# Editing a minibinder against a Flavobacteriales DUF1801 protein

The target was a DUF1801 domain-containing protein from Flavobacteriales: MHILHELILKIMPDAQLWFLDGKNNEGKIISNPNIGYGLLNLHYTGGKTKAFYQIGMSANTGGISLYIMGIKDKAYLAQTFARQLGKANVSGYCIHFKSLKDLNMTVLEEIIRFGSGPK

The starting design was a 66-residue minibinder: PFYTPEERREFERWALEALDAALSGRDPDEPAERANAIYRRQVERNPAAFGEDPHGAQETLARLLQ

The site centered on a target strand running from Leu17 through Trp18 and Phe19 to Leu20. The binder's first helix lay across target Leu17, Phe19 and Ile35 and reached the target's N-terminus. Its second helix covered target Phe19 and approached the polar loop beginning at Asp21, while its third ran from that loop past target Leu20 and Phe52 toward Met69 and Tyr93.

All structures and outcomes described here came from computed predictions of the interface, not from measurements.

## 1. Ala22Ser

Predicted binding was unchanged by Ala22Ser, late in the binder's first helix. Serine gave up alanine's contact with target Pro33 but kept the hydrogen bond to target Thr61, which joined the two backbones and needed no particular side chain. The starting design remained the baseline.

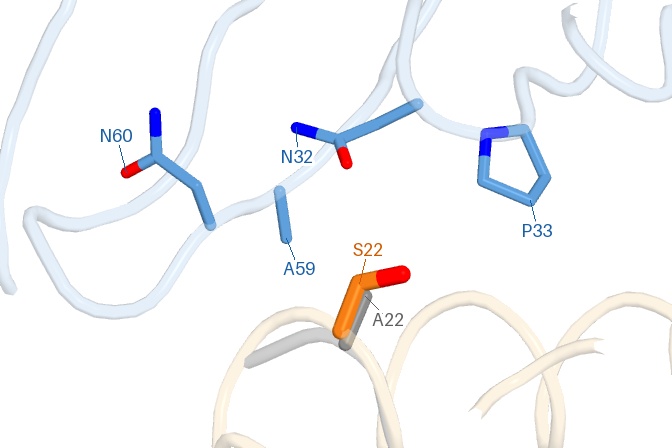
Ala22Ser, with the old side chain in gray, the new one in orange, and target Asn32, Pro33, Ala59 and Asn60 in blue. Here and below, any dashes link polar atoms that lie close in one sampled model; the description keeps to bonds found in a majority of the models.

## 2. Asn36Asp

Asn36Asp, in the second helix, was computed to be neutral and was not kept. Aspartate still lay against target Phe19 and Asp21, but the hydrogen bond to Asp21 gave way to a close approach of negative charges. That this cost nothing evident suggests the bond had contributed little.

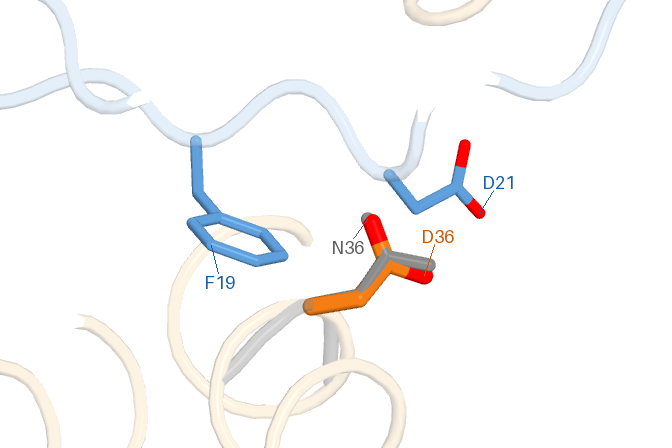
Asn36Asp beside target Phe19 and Asp21.

## 3. Ala57Pro

The third-helix edit Ala57Pro was predicted to stabilize the complex. Proline kept alanine's contacts with target Leu20 and Phe52 and also reached Trp18. A helix often tolerates proline in its first turn, and the nonpolar ring plausibly filled this hydrophobic patch more fully. Nearby, binder Gln58 switched its hydrogen bond from target Asp21 to Ser31, and binder Leu64 met target Phe52. This mutant became the baseline.

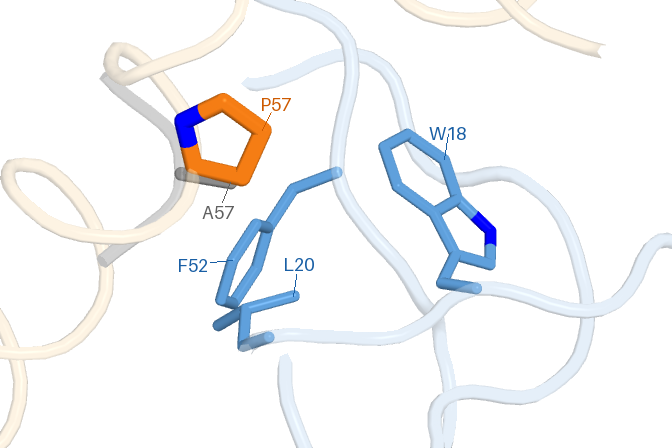
Ala57Pro among target Trp18, Leu20 and Phe52.

## 4. Leu23Tyr and Tyr39Trp

With Leu23Tyr in the first helix and Tyr39Trp in the second, computed binding went down. Tyr23 retained the contacts with target Ala59, Gly63 and Ile64 and added a hydrogen bond to the backbone of Lys98, while Trp39 stayed against target Trp18 and Phe19. Binder Asp20 lost its bond to the target Met1 backbone. This mutant could not show which edit was responsible, and both were dropped.

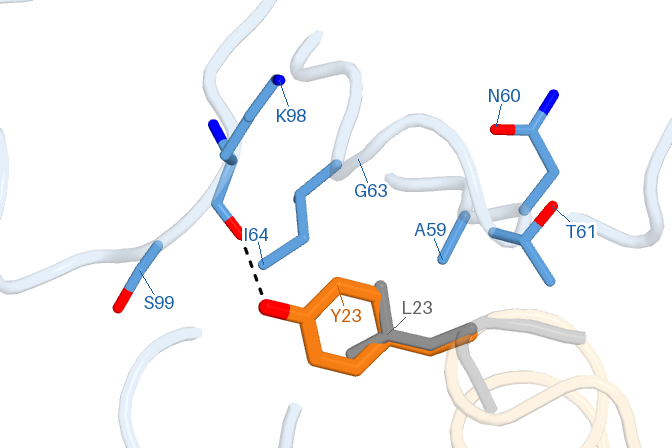
Leu23Tyr near target Ala59, Gly63, Ile64 and Lys98.

## 5. Phe2Leu

Phe2Leu, in the binder's N-terminal loop, left predicted binding where it was. Leucine rested against target Gln16 as phenylalanine had, so this contact apparently did not require an aromatic ring. The baseline kept Phe2.

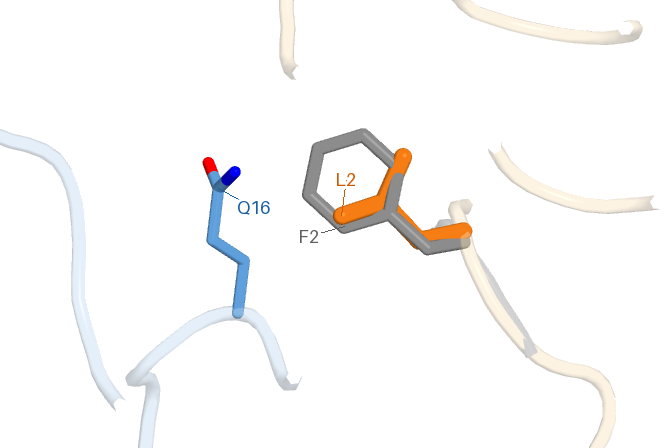
Phe2Leu next to target Gln16.

## 6. Phe50Leu

The Phe50Leu mutant, altered in the loop before the third helix, was expected to be a weaker binder. Phenylalanine had spanned target Gln16 and Trp18, whereas leucine reached only Trp18. Binder Tyr3 also lost its hydrogen bond to the target Leu17 backbone, and binder Gln58 swung from target Ser31 back to Asp21. The broad ring may have helped seat the binder along the strand, and it was retained.

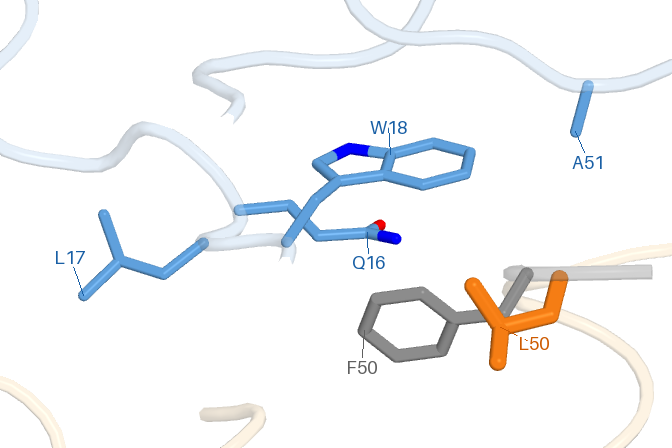
Phe50Leu with target Gln16, Leu17, Trp18 and Ala51.

## 7. Ala22Ser and Leu61Trp

Computed binding went up sharply when Ala22Ser was combined with Leu61Trp in the third helix. Leu61 had touched target Leu20 and Phe52; tryptophan kept Leu20, traded Phe52 for Ser31 and hydrogen-bonded to Asn34. An indole offers both a wide nonpolar face and an NH donor, which suits such a mixed surface.

Ser22 lay against target Ala59 in place of alanine's links to Pro33 and Thr61. Binder Ala18 and Pro28 met target Pro33, and binder Gln58 gained a bond to the target Gly22 backbone. Since Ala22Ser alone had been neutral, tryptophan was the likelier cause. Both edits entered the baseline.

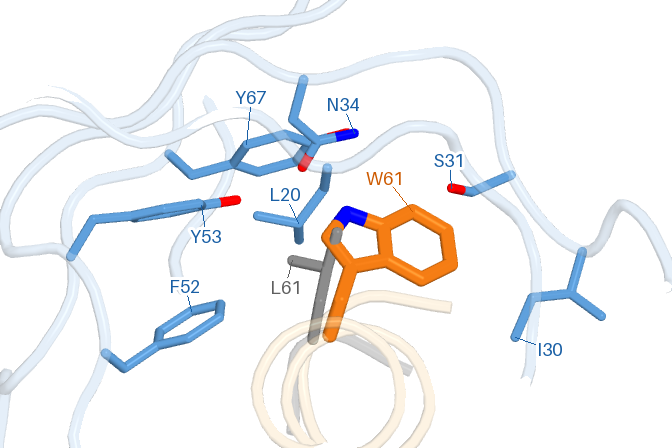
Leu61Trp amid target Leu20, Ser31, Asn34 and Phe52.

## 8. Gln58Ser

Gln58Ser, in the third helix, was predicted to destabilize the complex severely. Glutamine had lain along target Gly22 and Ile30, hydrogen-bonding to the Gly22 backbone and to Ser31. Serine only grazed Ile30 and was presumably too short to reach those bonding partners. Other contacts went too, including the bond from binder Tyr3 to target Leu17. The edit was discarded.

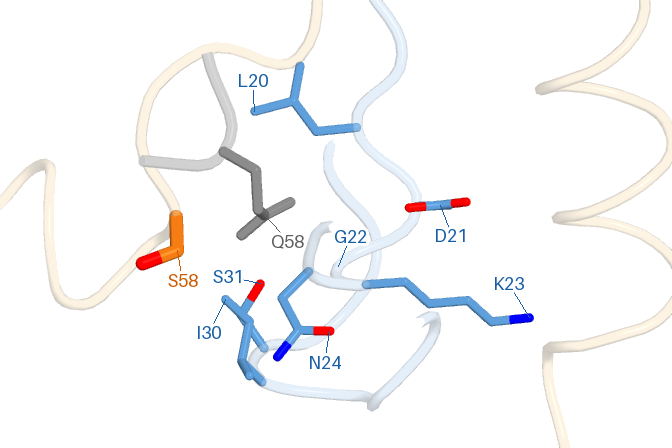
Gln58Ser facing target Gly22, Ile30 and Ser31.

## 9. Gln58Phe

Predicted binding was greatly reduced by Gln58Phe. The ring touched target Leu20, Gly22 and Ser31 but could not make glutamine's hydrogen bonds, and binder Trp61 lost its own bond to target Asn34. Taken with the serine mutant, this suggested that the position needed length and polarity together. Gln58 stayed.

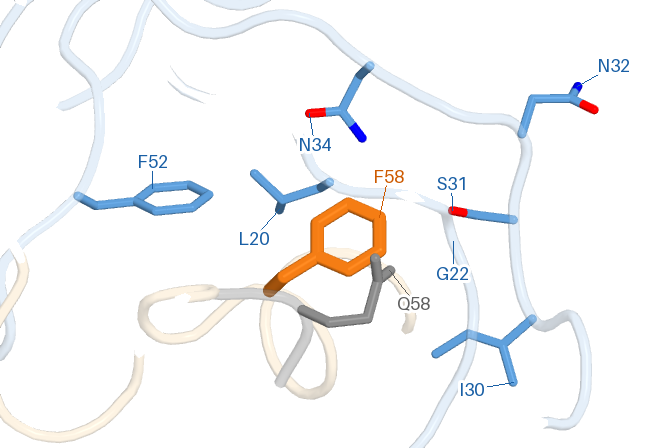
Gln58Phe with target Leu20, Gly22, Ser31 and Asn34.

## 10. Glu59Gly

One residue further along the helix, Glu59Gly was computed to be strongly unfavorable. The salt bridge to target Lys50 disappeared, and glycine made no lasting contact in its place. Neighboring binder Gln58 also lost its packing against target Gly22 and Ile30. Glycine tends to loosen helices, so the cost may have reflected flexibility as well as the missing charge. The baseline retained Glu59.

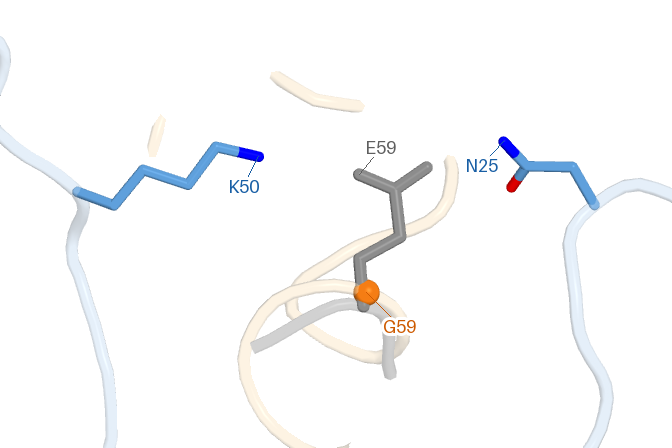
Glu59Gly near target Asn25 and Lys50.

## 11. Asn36Phe

Asn36Phe, in the second helix, gave what was expected to be a stronger binder. Its partners were still target Phe19 and Asp21, but a phenyl ring probably complemented Phe19 better than asparagine or aspartate could. In this baseline Asn36 had no hydrogen bond to sacrifice. Binder His55 also gained a bond to target Asp21 while leaving Asn25, which may have contributed. Phe36 was carried forward.

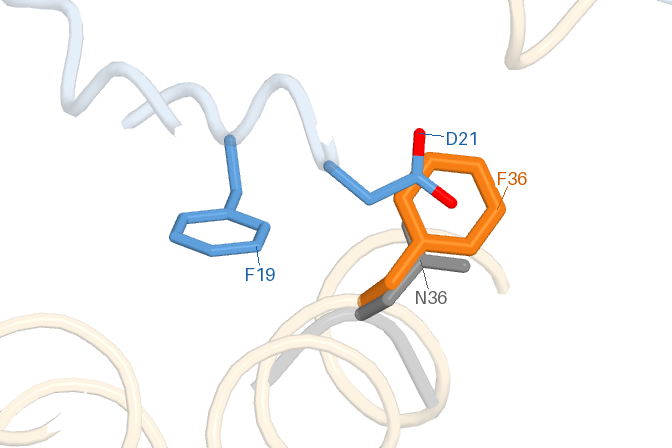
Asn36Phe alongside target Phe19 and Asp21.

## 12. Leu16Tyr

Computed binding held steady with Leu16Tyr, midway along the first helix. Leucine had touched target Met1, His2, His5 and Ile35. Tyrosine hydrogen-bonded to the histidines but left Met1 and Ile35, and binder Asp20 lost its hold on target Met1. Gains and losses seemed to cancel, and the edit was not adopted.

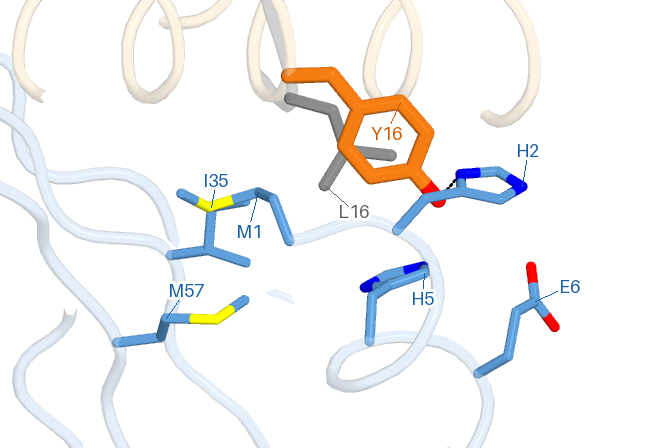
Leu16Tyr among target Met1, His2, His5 and Ile35.

## 13. Leu64Ile

Near the end of the third helix, Leu64Ile made no appreciable difference to predicted binding. Isoleucine kept the contact with target Met69 and added Tyr93, but extra packing so near the binder's terminus seemed to count for little. Leu64 remained.

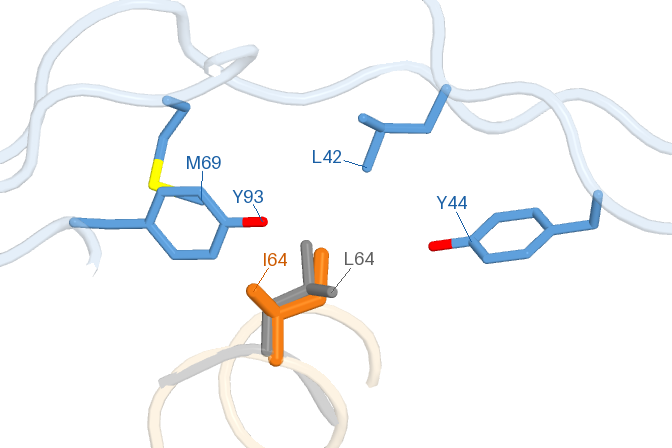
Leu64Ile with target Leu42, Tyr44, Met69 and Tyr93.

## 14. Ser22Ala

The reversion Ser22Ala was computed to be neutral. Alanine dropped the contact with target Ala59 and recovered the backbone bond to Thr61. Because the gain survived without serine, this mutant pointed to Leu61Trp as the source of the large improvement in mutant 7. The baseline continued with Ser22.

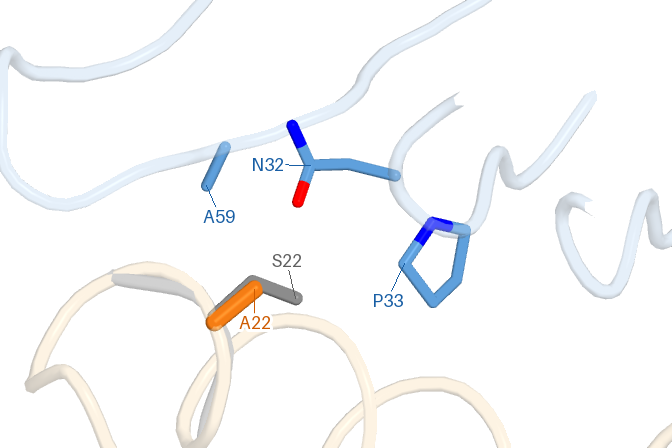
Ser22Ala beside target Asn32, Pro33 and Ala59.

## 15. Thr60Gln

Thr60Gln, in the third helix, was predicted neither to stabilize nor to destabilize the complex. Threonine had touched only target Phe52; glutamine also reached Leu42 and Lys50 and hydrogen-bonded to Tyr44. Binder Leu64 picked up target Leu42 and Phe52 as well. The contacts did not explain why this brought no benefit, and Thr60 was kept.

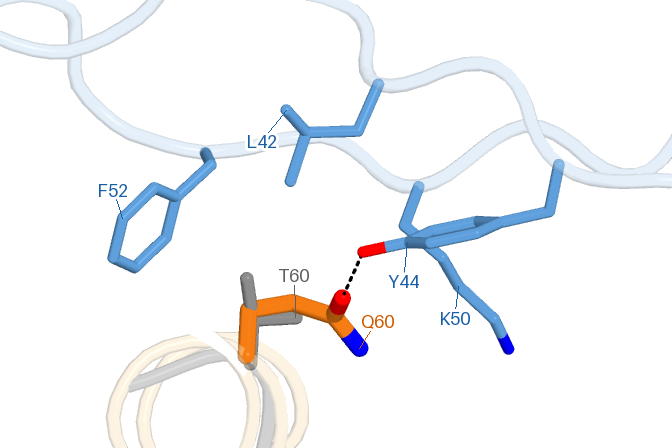
Thr60Gln among target Leu42, Tyr44, Lys50 and Phe52.

## 16. Leu16Val and Asp20Ile

The first-helix pair Leu16Val and Asp20Ile left predicted binding unchanged. Valine held target Met1, His2 and His5 but fell short of Ile35, while Ile20 touched target Met1 without aspartate's bond to its backbone. Binder Glu12 came near the similarly charged target Glu6, and binder Ala18 met target Phe19. The region appeared tolerant, though compensation between the edits was possible. Neither was kept.

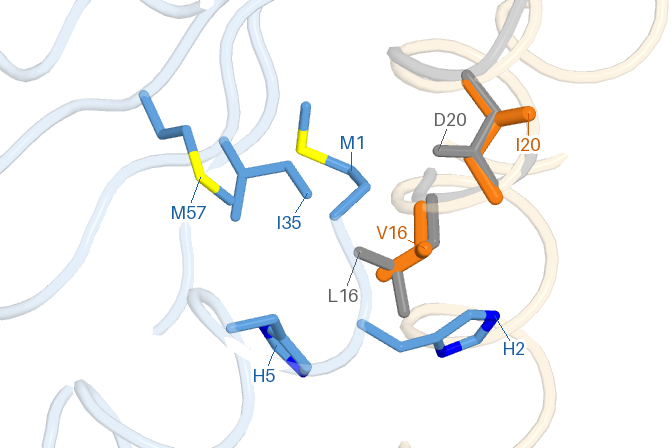
Leu16Val and Asp20Ile with target Met1, His2, His5, Ile35 and Met57.

## 17. Tyr39Trp

On its own, Tyr39Trp was computed to be unfavorable. Tryptophan kept tyrosine's contacts with target Trp18 and Phe19 and added a hydrogen bond to the Leu17 backbone, but binder His55 lost its bond to target Asp21. The bulkier ring may have disturbed the fit elsewhere, which could also account for mutant 4 without any harm from Leu23Tyr. Tyr39 stayed in the baseline.

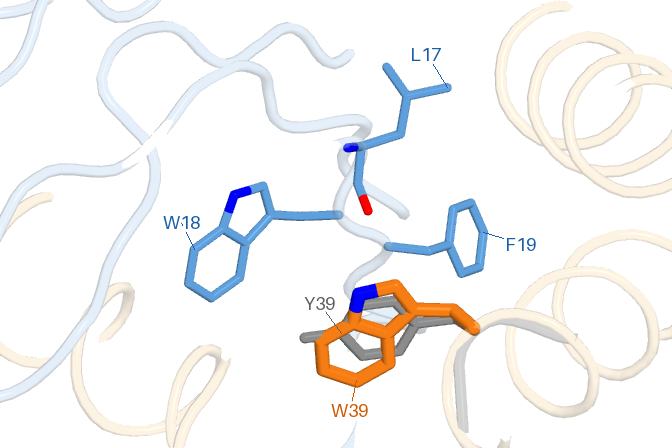
Tyr39Trp against target Leu17, Trp18 and Phe19.

## 18. Leu64Met

The Leu64Met mutant was expected to bind about as well as the baseline. Methionine extended beyond target Met69 to Leu42 and Tyr93. As with isoleucine, wider contact brought no advantage, suggesting that several medium-sized hydrophobic residues served equally at this helix end. The edit was set aside.

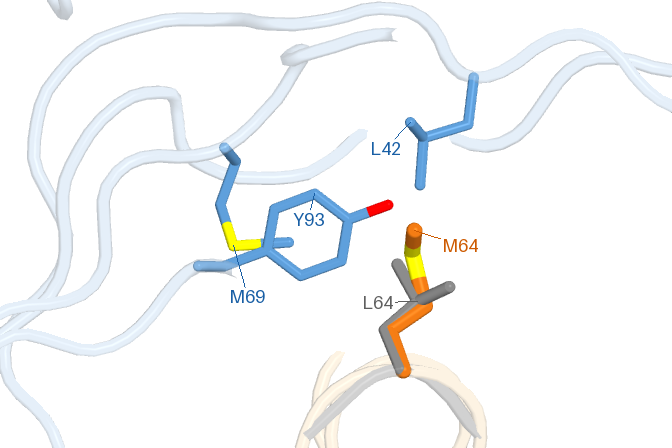
Leu64Met near target Leu42, Met69 and Tyr93.

## 19. Arg8Val

Arg8Val, early in the first helix, did not shift computed binding. Arginine had leaned on target Leu17, whereas valine had no consistent partner. Binder Phe11 gained a contact with target Trp18, and binder Ser22 a backbone bond to target Thr61. Either these offset the loss or the arginine contact mattered little. Arg8 was retained.

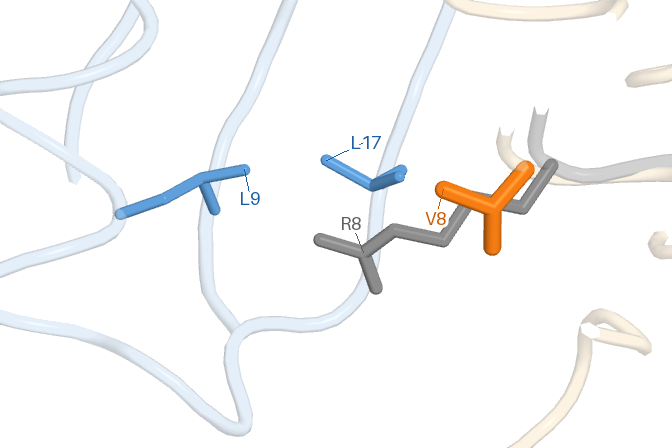
Arg8Val with target Leu9 and Leu17.

## The final design and what the target wants

The best design carried Ala22Ser, Asn36Phe, Ala57Pro and Leu61Trp: PFYTPEERREFERWALEALDASLSGRDPDEPAERAFAIYRRQVERNPAAFGEDPHGPQETWARLLQ

Its interface was modelled with confidence, and its predicted binding was greatly improved over that of the starting design.

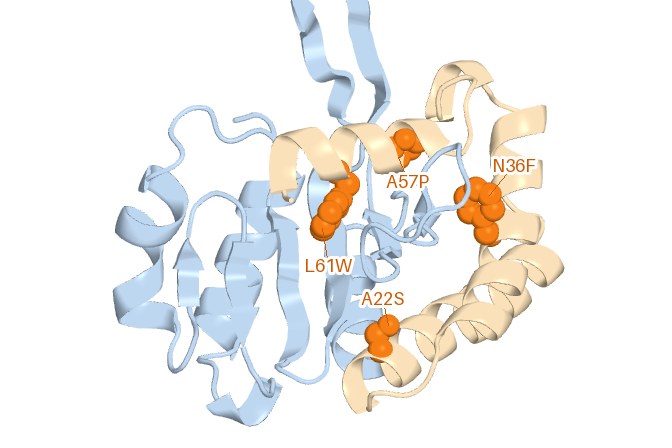
The whole final complex, with the target in pale blue, the binder in pale orange, and binder Ser22, Phe36, Pro57 and Trp61 as orange spheres.

The predictions favored nonpolar cover for the target strand from Leu17 to Leu20. That meant binder Phe36 over target Phe19, binder Pro57 against target Trp18, Leu20 and Phe52, and the binder's original aromatics at positions 39 and 50. Binder Phe11, Ala15 and Leu19 also lay in the interface, but their importance was not tested.

The largest effects came from the binder's third helix. There the predictions favored tryptophan at 61, able both to cover target Leu20 and to bond to Asn34; glutamine at 58, long and polar enough to bridge target Gly22 and Ser31; and glutamate at 59, opposite target Lys50.

They argued against a short or purely nonpolar side chain at binder position 58, glycine at 59, leucine at 50 and tryptophan at 39. Binder positions 2, 8, 16, 20, 22, 60 and 64 tolerated the edits tried without benefiting, even where new contacts formed. Overall, the predictions favored a binder that fitted the central hydrophobic strand closely while preserving the polar anchors beside it.